Nanobody variants against copper homeostasis protein cutC homolog

A loop aspartate was the most distinctive residue of the site on the target, copper homeostasis protein cutC homolog, where it met much of the nanobody's CDR3. All structures and binding effects described here were computed, not measured.

Target sequence: MSNRAVLEVIALDAGDAVAAQAGGADRLELVTDMAADGLTPSPGTFAAIRAAVDIPLRVMLRLTDGFAAGSAADRERLVRTAGQLRAAGAREFVLGFLDGDGAVDVPAVEELVGALDGCSWTFHRALDHAADRDALRKQLDGLPGLDTYLTAGSAAGVDDGLPVLLAEAARRGEPGYEQTVLVGGGLRLDHVPRLRAAGLDAFHIGGAARPDGWNHPVSATAVARWRNAVDATNPTDTPTTPPDTRAPAEPAGLNGAKGANGVEETVGG

Starting binder: QLQLVESGGGLVQAGGSMRLSCAASRNIADDIMGWHRQAPGKQRELVAKIIHGSTDYADSVKGRFTISRDNTKNTVYLQMNSLKVEDTAVYYCAARGPLHGPEYWGQGTQVTVSS

Co-folded model of the target and the binder:
């Protein structure tokens, strides 16, 4: 029985990637342009990171801010970009699109997934902004390569979304609930024990890996702290939990009406 | 980088009203937007936040302050009514990205409530 939690770290360049791997990350999410909250990196950036580390890399497919897939021309650019990254060796991706009513943009997702034959992908936190999370999961169920949902349980983050995360974890195995739940978005170290007790064993961190902020590199020490915490937490508190699998926090600047004495709690993407 | 610029602060008598504005350099419709404040010698505290149409407030300001946004102008507002001397602080606008949660802060605007 494997008890190892998955730790995914956001990386912008090869330096980040090396630090994250050294700290114990199992997988990286690759993005650029954090002013737009993470866009598709160039194939050159992917190649540099691929050369620097040997852990799995998931590449963001997102060309503008927000969750819209855009016009037919925008969708053609997404497909072309996916092809360029595949030509550079990318085989794992991150994507997610909603329409103006907050429903999943199934035509846009299907069009892009059609360009990703043989690839694995994560549907990202657009899920947390969907009008109906259950409907979204059911509409996407069965799409090739979809193995993971990245979610905080709520658009507001894990503090607000914890009841949803726990309720959805209890539905594991139902149609639409067979994918791995990758927890991220306002995630803190103190959430980890309860999440692991519920059988949630995959964790995603961004800002938590960067103690000096997004303009400074990933800290291997910060990643190692997360690695140690997710490894030290044992889901023996919840006897109905399925066999263990493994997975990772974020700072809390907007997560509550809190005055902290010199402390910013960590928050991830 | 996302830039946030606060305006509308100043001096106001207790019992008065004031409206703060925060202009963003990009579309913030999906961001978590918030107002924080820091009184002299105190820790920064969340005052109000808004995500889509959902709002939340610190207990000390409920019923007196209202956060709102105008997505066509990429602007967030804090309407402050029935101001008290203890509301005196530097008020900061903050944004957190909806996907990965990068956090951005404005420079702050001073609000001084005189008795």
């Amino acid at each position: 029985m494997s008890n190892r939690a998955v730790l995914e770290v956001i990386a912008l360049d090869a330096g980040d990637a090396v630090a994250a791997q050294a700290g114990g990350a199992d997988r990286l999410e690759l993005v650029t342009d954090m002013a737009a909250d993470g866009l598709t990196p160039s194939p050159g950036t992917f190649a540099a990171i691929r050369a620097a580390v040997d852990i799995p890399l998931r590449v963001m497919l997102r060309l503008t801010d927000g969750f819209a897939a855009g016009s037919a021309a925008d969708r053609e650019r997404l497909v072309r970009t996916a092809g360029q990254l595949r030509a550079a060796g990318a085989r794992e991706f991150v994507l997610g699109f909603l329409d103006g009513d907050g429903a999943v943009d199934v035509p846009a997702v299907e069009e892009l997934v059609g360009a990703l034959d043989g690839c694995s992908w994560t549907f990202h936190r657009a899920l947390d902004h969907a009008a109906d999370r259950d409907a979204l999961r059911k509409q996407l169920d069965g799409l090739p390569g979809l193995d993971t949902y990245l979610t905080a349980g709520s658009a507001a983050g894990v503090d607000d979304g914890l009841p949803v995360l726990l309720a959805e974890a209890a539905r594991r195995g139902e149609p639409g609930y067979e994918q791995t739940v990758l927890v991220g978005g306002g995630l803190r170290l103190d959430h980890v024990p309860r999440l692991r007790a519920a059988g949630l064993d995959a964790f995603h961190i961004g800002g938590a890996a960067r103690p000096d902020g997004w303009n400074h590199p990933v800290s291997a020490t910060a990643v190692a702290r997360w690695r140690n915490a997710v490894d030290a937490t044992n889901p023996t508190d919840t006897p109905t939990t399925p066999p263990d699998t493994r997975a990772p926090a974020e700072p809390a600047g907007l997560n509550g009406a809190k005055g902290a004495n010199g402390v910013e709690e960590t928050v991830g993407g | 980088q996302l830039q946030l610029v606060e305006s509308g602060g100043g001096l106001v008598q207790a019992g008065g009203s004031m409206r703060l504005s925060c202009a963003a350099s990009r579309n913030i419709a999906d961001d978590i937007m918030g107002w924080h404040r820091q009184a002299p010698g105190k820790q920064r505290e969340l005052v109000a936040k808004i995500i889509h149409g959902s709002t939340d407030y610190a207990d000390s300001v409920k019923g007196r302050f209202t956060i709102s946004r105008d997505n066509t102008k990429n602007t967030v507002y804090l309407q402050m009514n029935s101001l008290k001397v203890e509301d005196t602080a530097v008020y900061y606008c903050a944004a957190r990205g909806p996907l990965h949660g990068p956090e951005y802060w404005g420079q702050g605007t001073q609000v001084t409530v005189s008795s």

Numbering is sequential along each chain and follows no antibody scheme. The aspartate was target Asp37, and binder Pro98, Leu99, His100 and Pro102 lay around it, also reaching target Glu29, Met34, Phe67, Arg125 and Trp214. In CDR1, binder Asp30 rested against target Phe67 and binder Ile32 against target Leu254. In CDR2, binder Ile51 touched target Ala155 and binder His52 hydrogen-bonded to target His129. Each trial made one or more replacements in the running best, initially the starting binder.

Trial 1. Following G97T, the target was predicted to be bound far worse than by the running best. Binder Gly97 had only grazed target Asp37, and the variant could not be placed reliably on the target. So slight a contact did not explain the loss, although a β-branched residue may have disturbed CDR3 in this sequence background. The replacement was dropped.

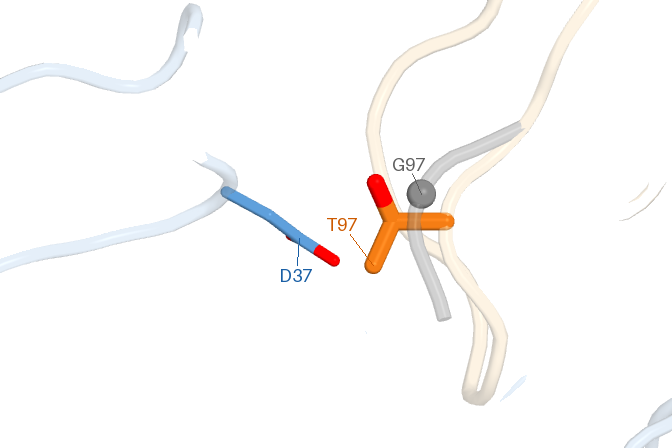
G97T overlaid on the earlier pose near target Asp37, with the old residue in gray, the new side chain in orange and the target in blue. These views use one predicted model apiece and draw its polar contacts as dashes; only those that persist from model to model count as bonds in the text.

Trial 2. Once I32T+A58R+G97S was introduced, the modelled interaction weakened sharply. Binder Ile32 had lain against target Leu254 and binder Gly97 at the edge of target Asp37, while binder Ala58 had no persistent contact. No dependable arrangement of the complex emerged. Lost hydrophobic contact or reduced loop freedom could have contributed, but the effects were not separable, and the starting binder was retained.

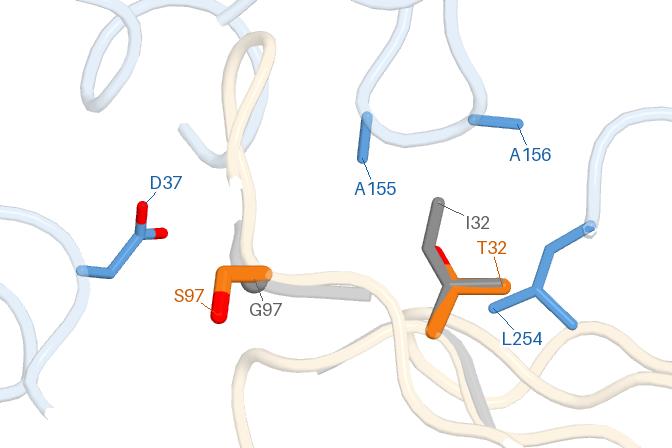
I32T+G97S overlaid on the earlier pose, with target Asp37, Ala155, Ala156 and Leu254.

Trial 3. Once H100L was made, the binder was expected to grip the target far more loosely than the running best did. Binder His100 had nestled among target Ile10, Glu29, Met34 and Asp37, hydrogen-bonding to Glu29 and Asp37. The variant's position was uncertain, and it was set aside. A leucine side chain offers bulk but no hydrogen bonds, which probably suited this acidic pocket poorly.

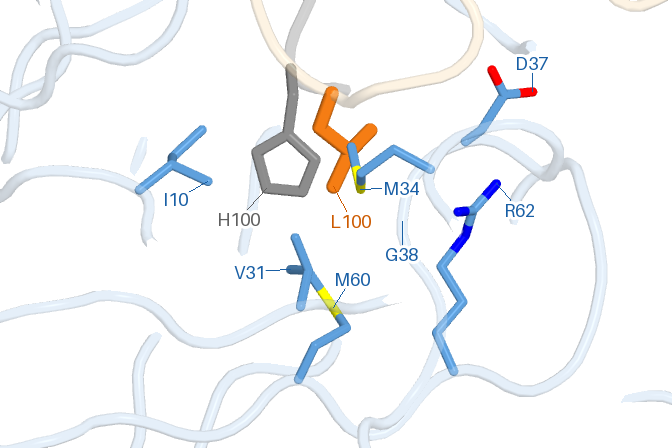
H100L with target Ile10, Met34, Asp37, Met60 and Arg62.

Trial 4. In the computation, H52K appeared to be roughly neutral for binding. The hydrogen bond from binder His52 to target His129 gave way to a glancing contact from lysine, suggesting that this bond contributed little. With no clear gain, histidine stayed.

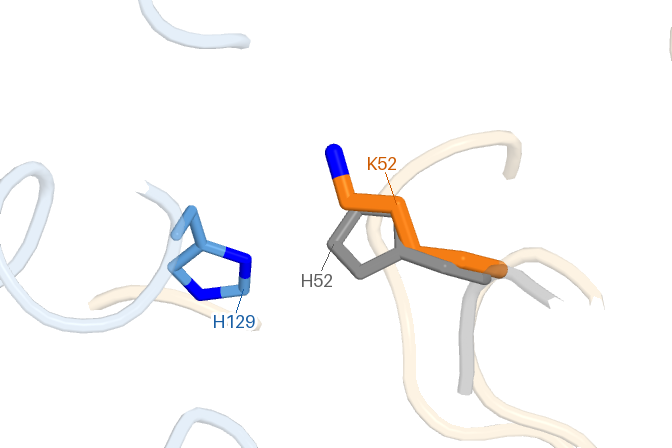
H52K beside target His129.

Trial 5. According to the prediction, the H100R variant bound the target far worse than the running best. No reliable placement succeeded the fit of binder His100 against target Glu29 and Asp37. Arginine might seem a natural partner for these acids, but together with H100L the result implied a need for the compact, polar imidazole ring. His100 was kept.

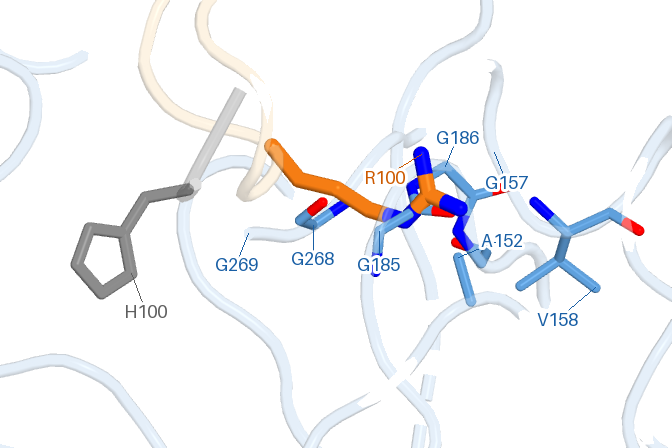
H100R overlaid on the earlier pose, with target Ala152, Gly157, Val158, Gly185 and Leu187.

Trial 6. Applied to this binder, R96I+L99N+H100S was predicted to be highly detrimental to binding. Binder Arg96 had hydrogen-bonded to target Asn255 and the Pro251 backbone. Binder Leu99 had fitted among target Arg62, Phe67, His124 and Arg125, next to binder His100 in the acidic pocket. The variant had no well-defined binding mode and was discarded. Changing the loop tip was a plausible cause, though no single replacement could be blamed.

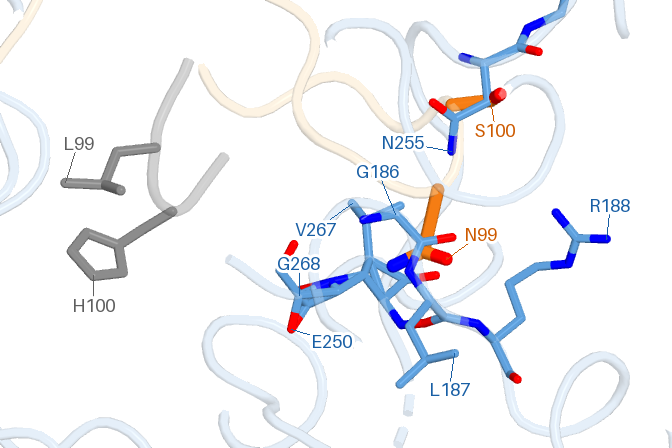
L99N+H100S overlaid on the earlier pose, with target Leu187, Arg188, Glu250 and Asn255.

Trial 7. Following P98I+L99W+Y104Q, predicted binding was much poorer than that of the running best. Binder Pro98 and Leu99 had shared target Phe67, and binder Tyr104 had hydrogen-bonded to the target backbone at Met34 and Ala35. The new contacts could not be assigned with confidence. Removing proline may have loosened the loop, and tryptophan may have crowded it, but neither effect was isolated. None of these replacements was kept.

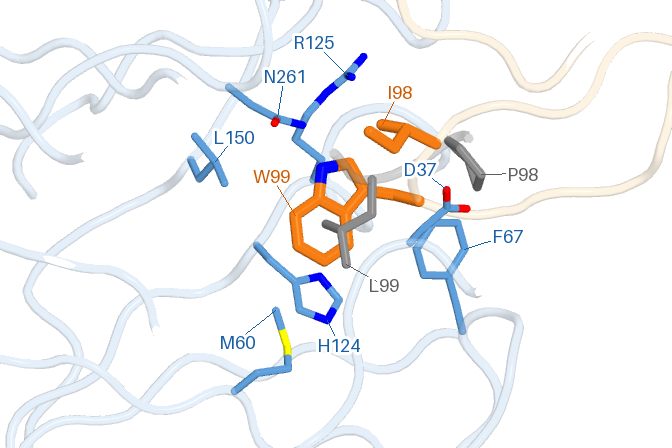
P98I+L99W with target Asp37, Met60, Phe67, His124 and Arg125.

Trial 8. Once D30L was introduced, the computed interaction strengthened. Binder residue 30 lay against target Phe67 both before and after, but leucine presumably made a better neighbour for the aromatic ring than a carboxylate, which is costly to shield from water. Elsewhere, binder Ile51 gained contact with target Ala156, and binder Pro98 lost contact with target Asp37. This variant became the running best.

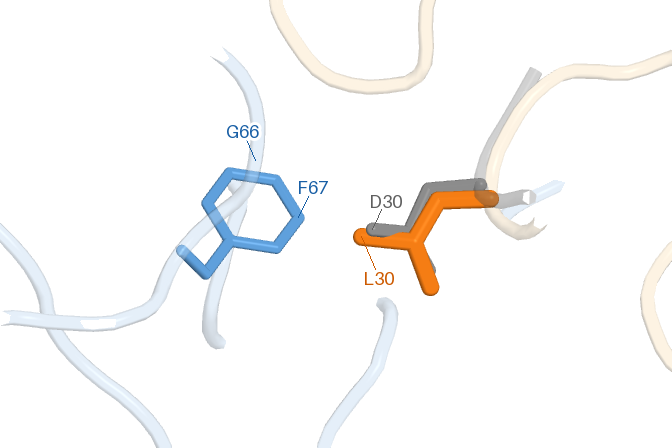
D30L with target Gly66 and Phe67.

Trial 9. With L99H made, the binder was expected to hold the target much more loosely than the running best did. Binder Leu99 had been surrounded by target Arg62, Phe67, His124 and Arg125, its backbone hydrogen-bonded to target Asp37. The histidine variant could not be positioned with confidence. A flat, polar ring probably matched this pocket less well than an aliphatic side chain, and leucine remained.

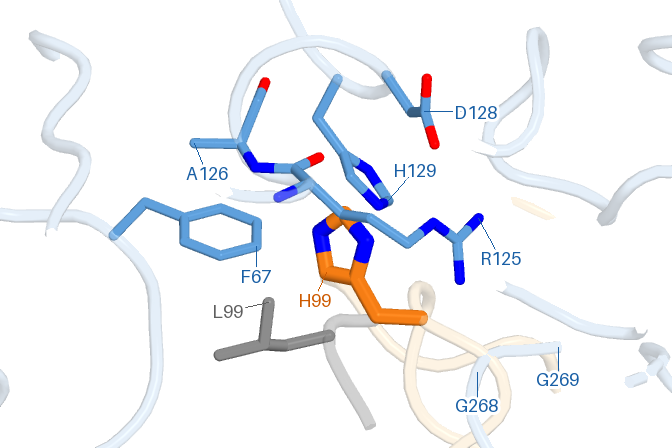
L99H overlaid on the earlier pose, with target Phe67, Arg125, Asp128 and His129.

Trial 10. In the model, L99V appeared to compromise binding severely, and it was not retained. The variant lacked a reliable placement even though valine preserved hydrophobic character. Being shorter and β-branched, it may have failed to fill the space that binder Leu99 occupied against target Phe67 and His124. Shape therefore seemed to matter as well as polarity.

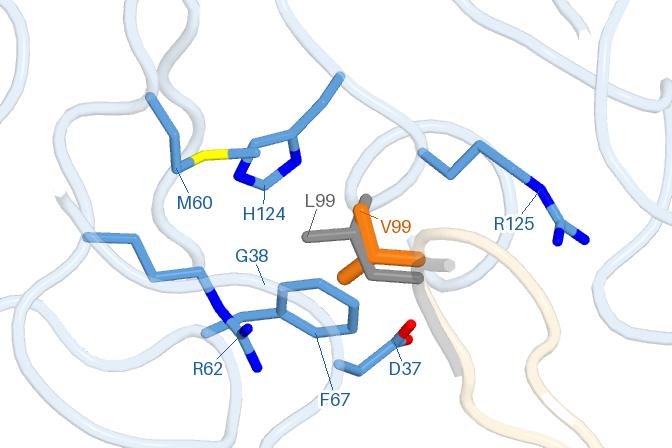
L99V with target Asp37, Met60, Arg62, Phe67, His124 and Arg125.

Trial 11. According to the prediction, the P98K variant bound far worse than the running best. Binder Pro98 had rested against target Phe67 and His129, with a backbone hydrogen bond to the latter. With lysine, the geometry of the complex was unresolved. A flexible, charged residue probably supplied neither the compact surface of proline nor its restraint on the loop, and Pro98 stayed.

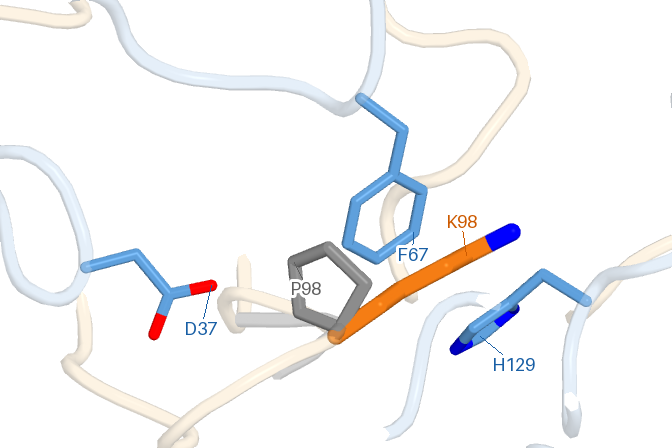
P98K with target Asp37, Phe67 and His129.

Trial 12. Applied to the running best, I32L was predicted to be highly beneficial for binding. Binder Ile32 had touched target Ala156 and Leu254, whereas leucine kept only Ala156, and the binder shifted on the target. Binder Lys49 gained a salt bridge to target Asp160, although binder Asp56 also approached that like charge, and binder Gly101 lost a backbone hydrogen bond to target Asp37. The benefit may have come from this reseating, since local packing did not explain it. I32L was carried forward with D30L.

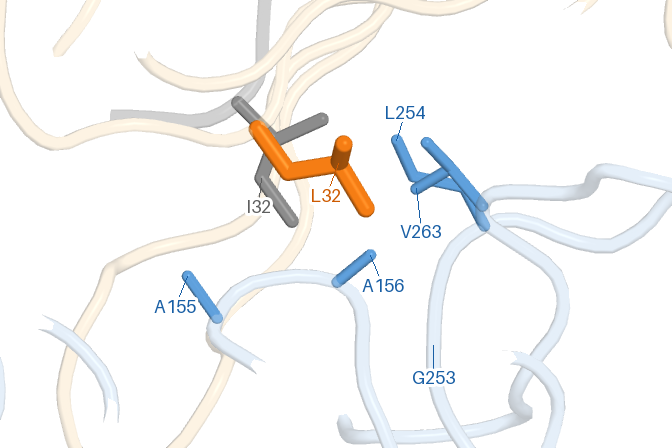
I32L with target Ala155, Ala156, Gly253, Leu254 and Val263.

Trial 13. Following L32M+D56N+G101Y, the target was predicted to be bound worse than by the running best. Binder Met32 still touched target Ala156, and binder Asn56 removed the like-charge pairing with target Asp160. Binder Tyr101, replacing a glycine that had skimmed target Asp37, hydrogen-bonded to the target Ala156 backbone and lay along target Gly157, Gly185 and Gly186. The binder moved and gained hydrogen bonds to target Arg125 and Asp37. These seemingly favorable contacts did not account for the decline, and the variant was dropped.

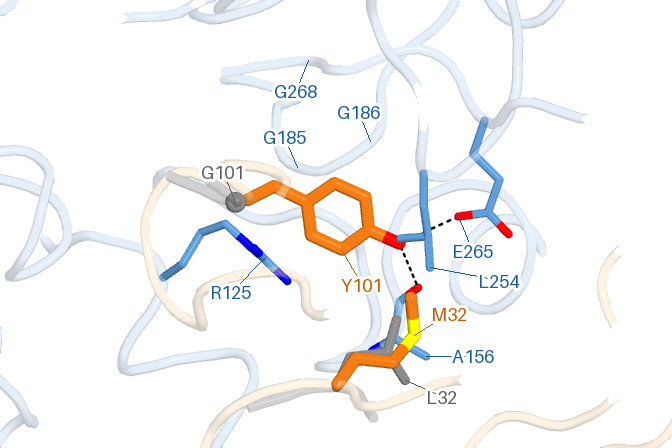
L32M+G101Y with target Arg125, Ala156, Gly185, Gly186 and Leu254.

Trial 14. Once G97T was introduced into the current running best, the modelled interaction persisted at about the same strength. Where glycine had only brushed target Asp37, binder Thr97 pressed against it and formed a hydrogen bond. As the binder shifted, its Leu32 reached target Leu254 and its Pro102 exchanged target Asp37 for Trp214. The variant was not adopted, but the contrast with trial 1 suggested that the background containing binder Leu30 and Leu32 accommodated threonine more readily.

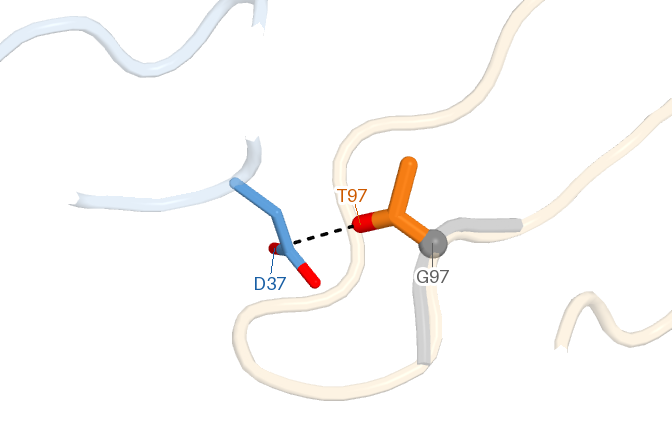
G97T beside target Asp37.

Trial 15. Once I51V+R96E+G97T was made, the binder was expected to grip the target more tightly than the running best did. Binder Val51 preserved the contacts with target Ala155 and Ala156. Binder Arg96, by then hydrogen-bonded to the target Ala156 backbone and touching target Glu265, became a glutamate that merely grazed target Leu254. Binder Thr97 again hydrogen-bonded to target Asp37, and the binder shifted, its Pro102 leaving that aspartate for target Trp214. Because G97T alone had been neutral, the gain presumably required one or both of the other replacements, but the contacts did not reveal why. The whole set was carried forward.

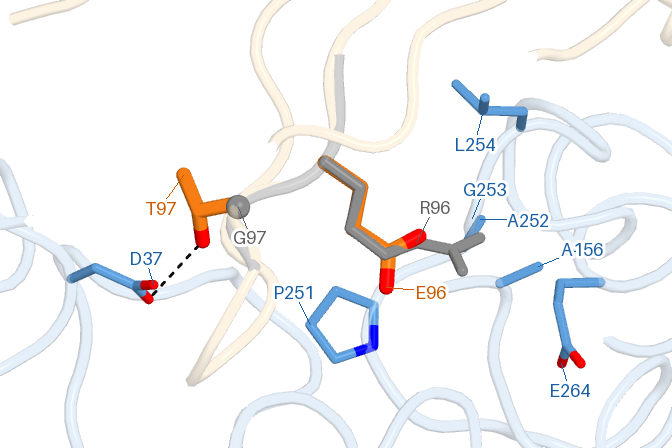
R96E+G97T with target Asp37, Ala156, Pro251, Leu254 and Glu264.

Trial 16. In the computation, L30D appeared to compromise binding. The restored binder Asp30 still met target Phe67, although the binder's position changed. This reversal agreed with trial 8 and supported the inference that the ring favored a nonpolar partner. Leu30 was retained.

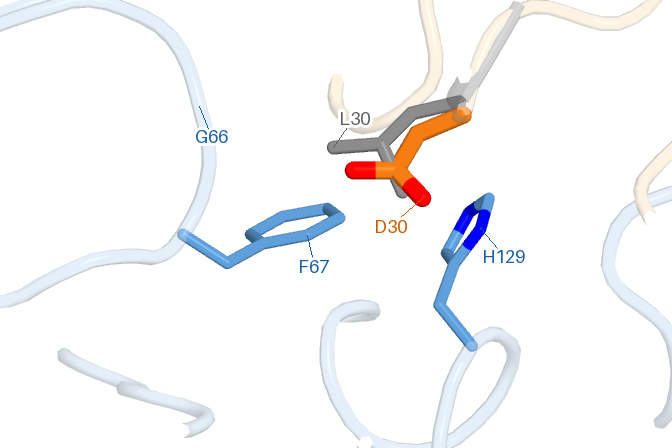
L30D with target Gly66, Phe67 and His129.

The best design overall was that of trial 15, carrying D30L+I32L+I51V+R96E+G97T. It was predicted to bind far better than the starting binder, with a confidently modelled interface.

Final binder: QLQLVESGGGLVQAGGSMRLSCAASRNIALDLMGWHRQAPGKQRELVAKIVHGSTDYADSVKGRFTISRDNTKNTVYLQMNSLKVEDTAVYYCAAETPLHGPEYWGQGTQVTVSS

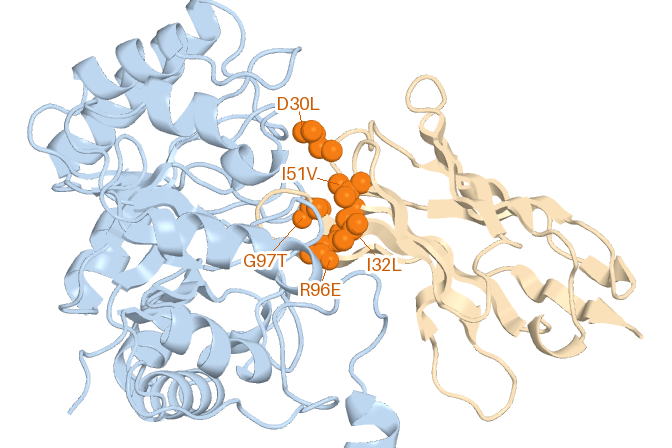
The whole final complex, with the target in pale blue, the binder in pale orange and the side chains that differ from the start as orange spheres.

Taken together, the predictions favored an interface carried by the binder's CDR3 tip around target Asp37. This meant a rigid Pro98 against target Phe67 and His129, an aliphatic Leu99 among target Met60, Arg62, Phe67, His124 and Arg125, and a hydrogen-bonding His100 at target Glu29 and Asp37. In CDR1, they favored leucine both at position 30, against target Phe67, and at position 32, beside target Ala156 and Leu254, in an orientation that paired binder Lys49 with target Asp160. Binder Val51, Glu96 and Thr97 were favored as a set, while position 52 tolerated lysine. The predictions argued against aspartate at binder position 30, threonine at 97 without the CDR1 leucines, and the L32M+D56N+G101Y combination despite its added contacts. They weighed heavily against every variant tried that altered binder Pro98, Leu99 or His100.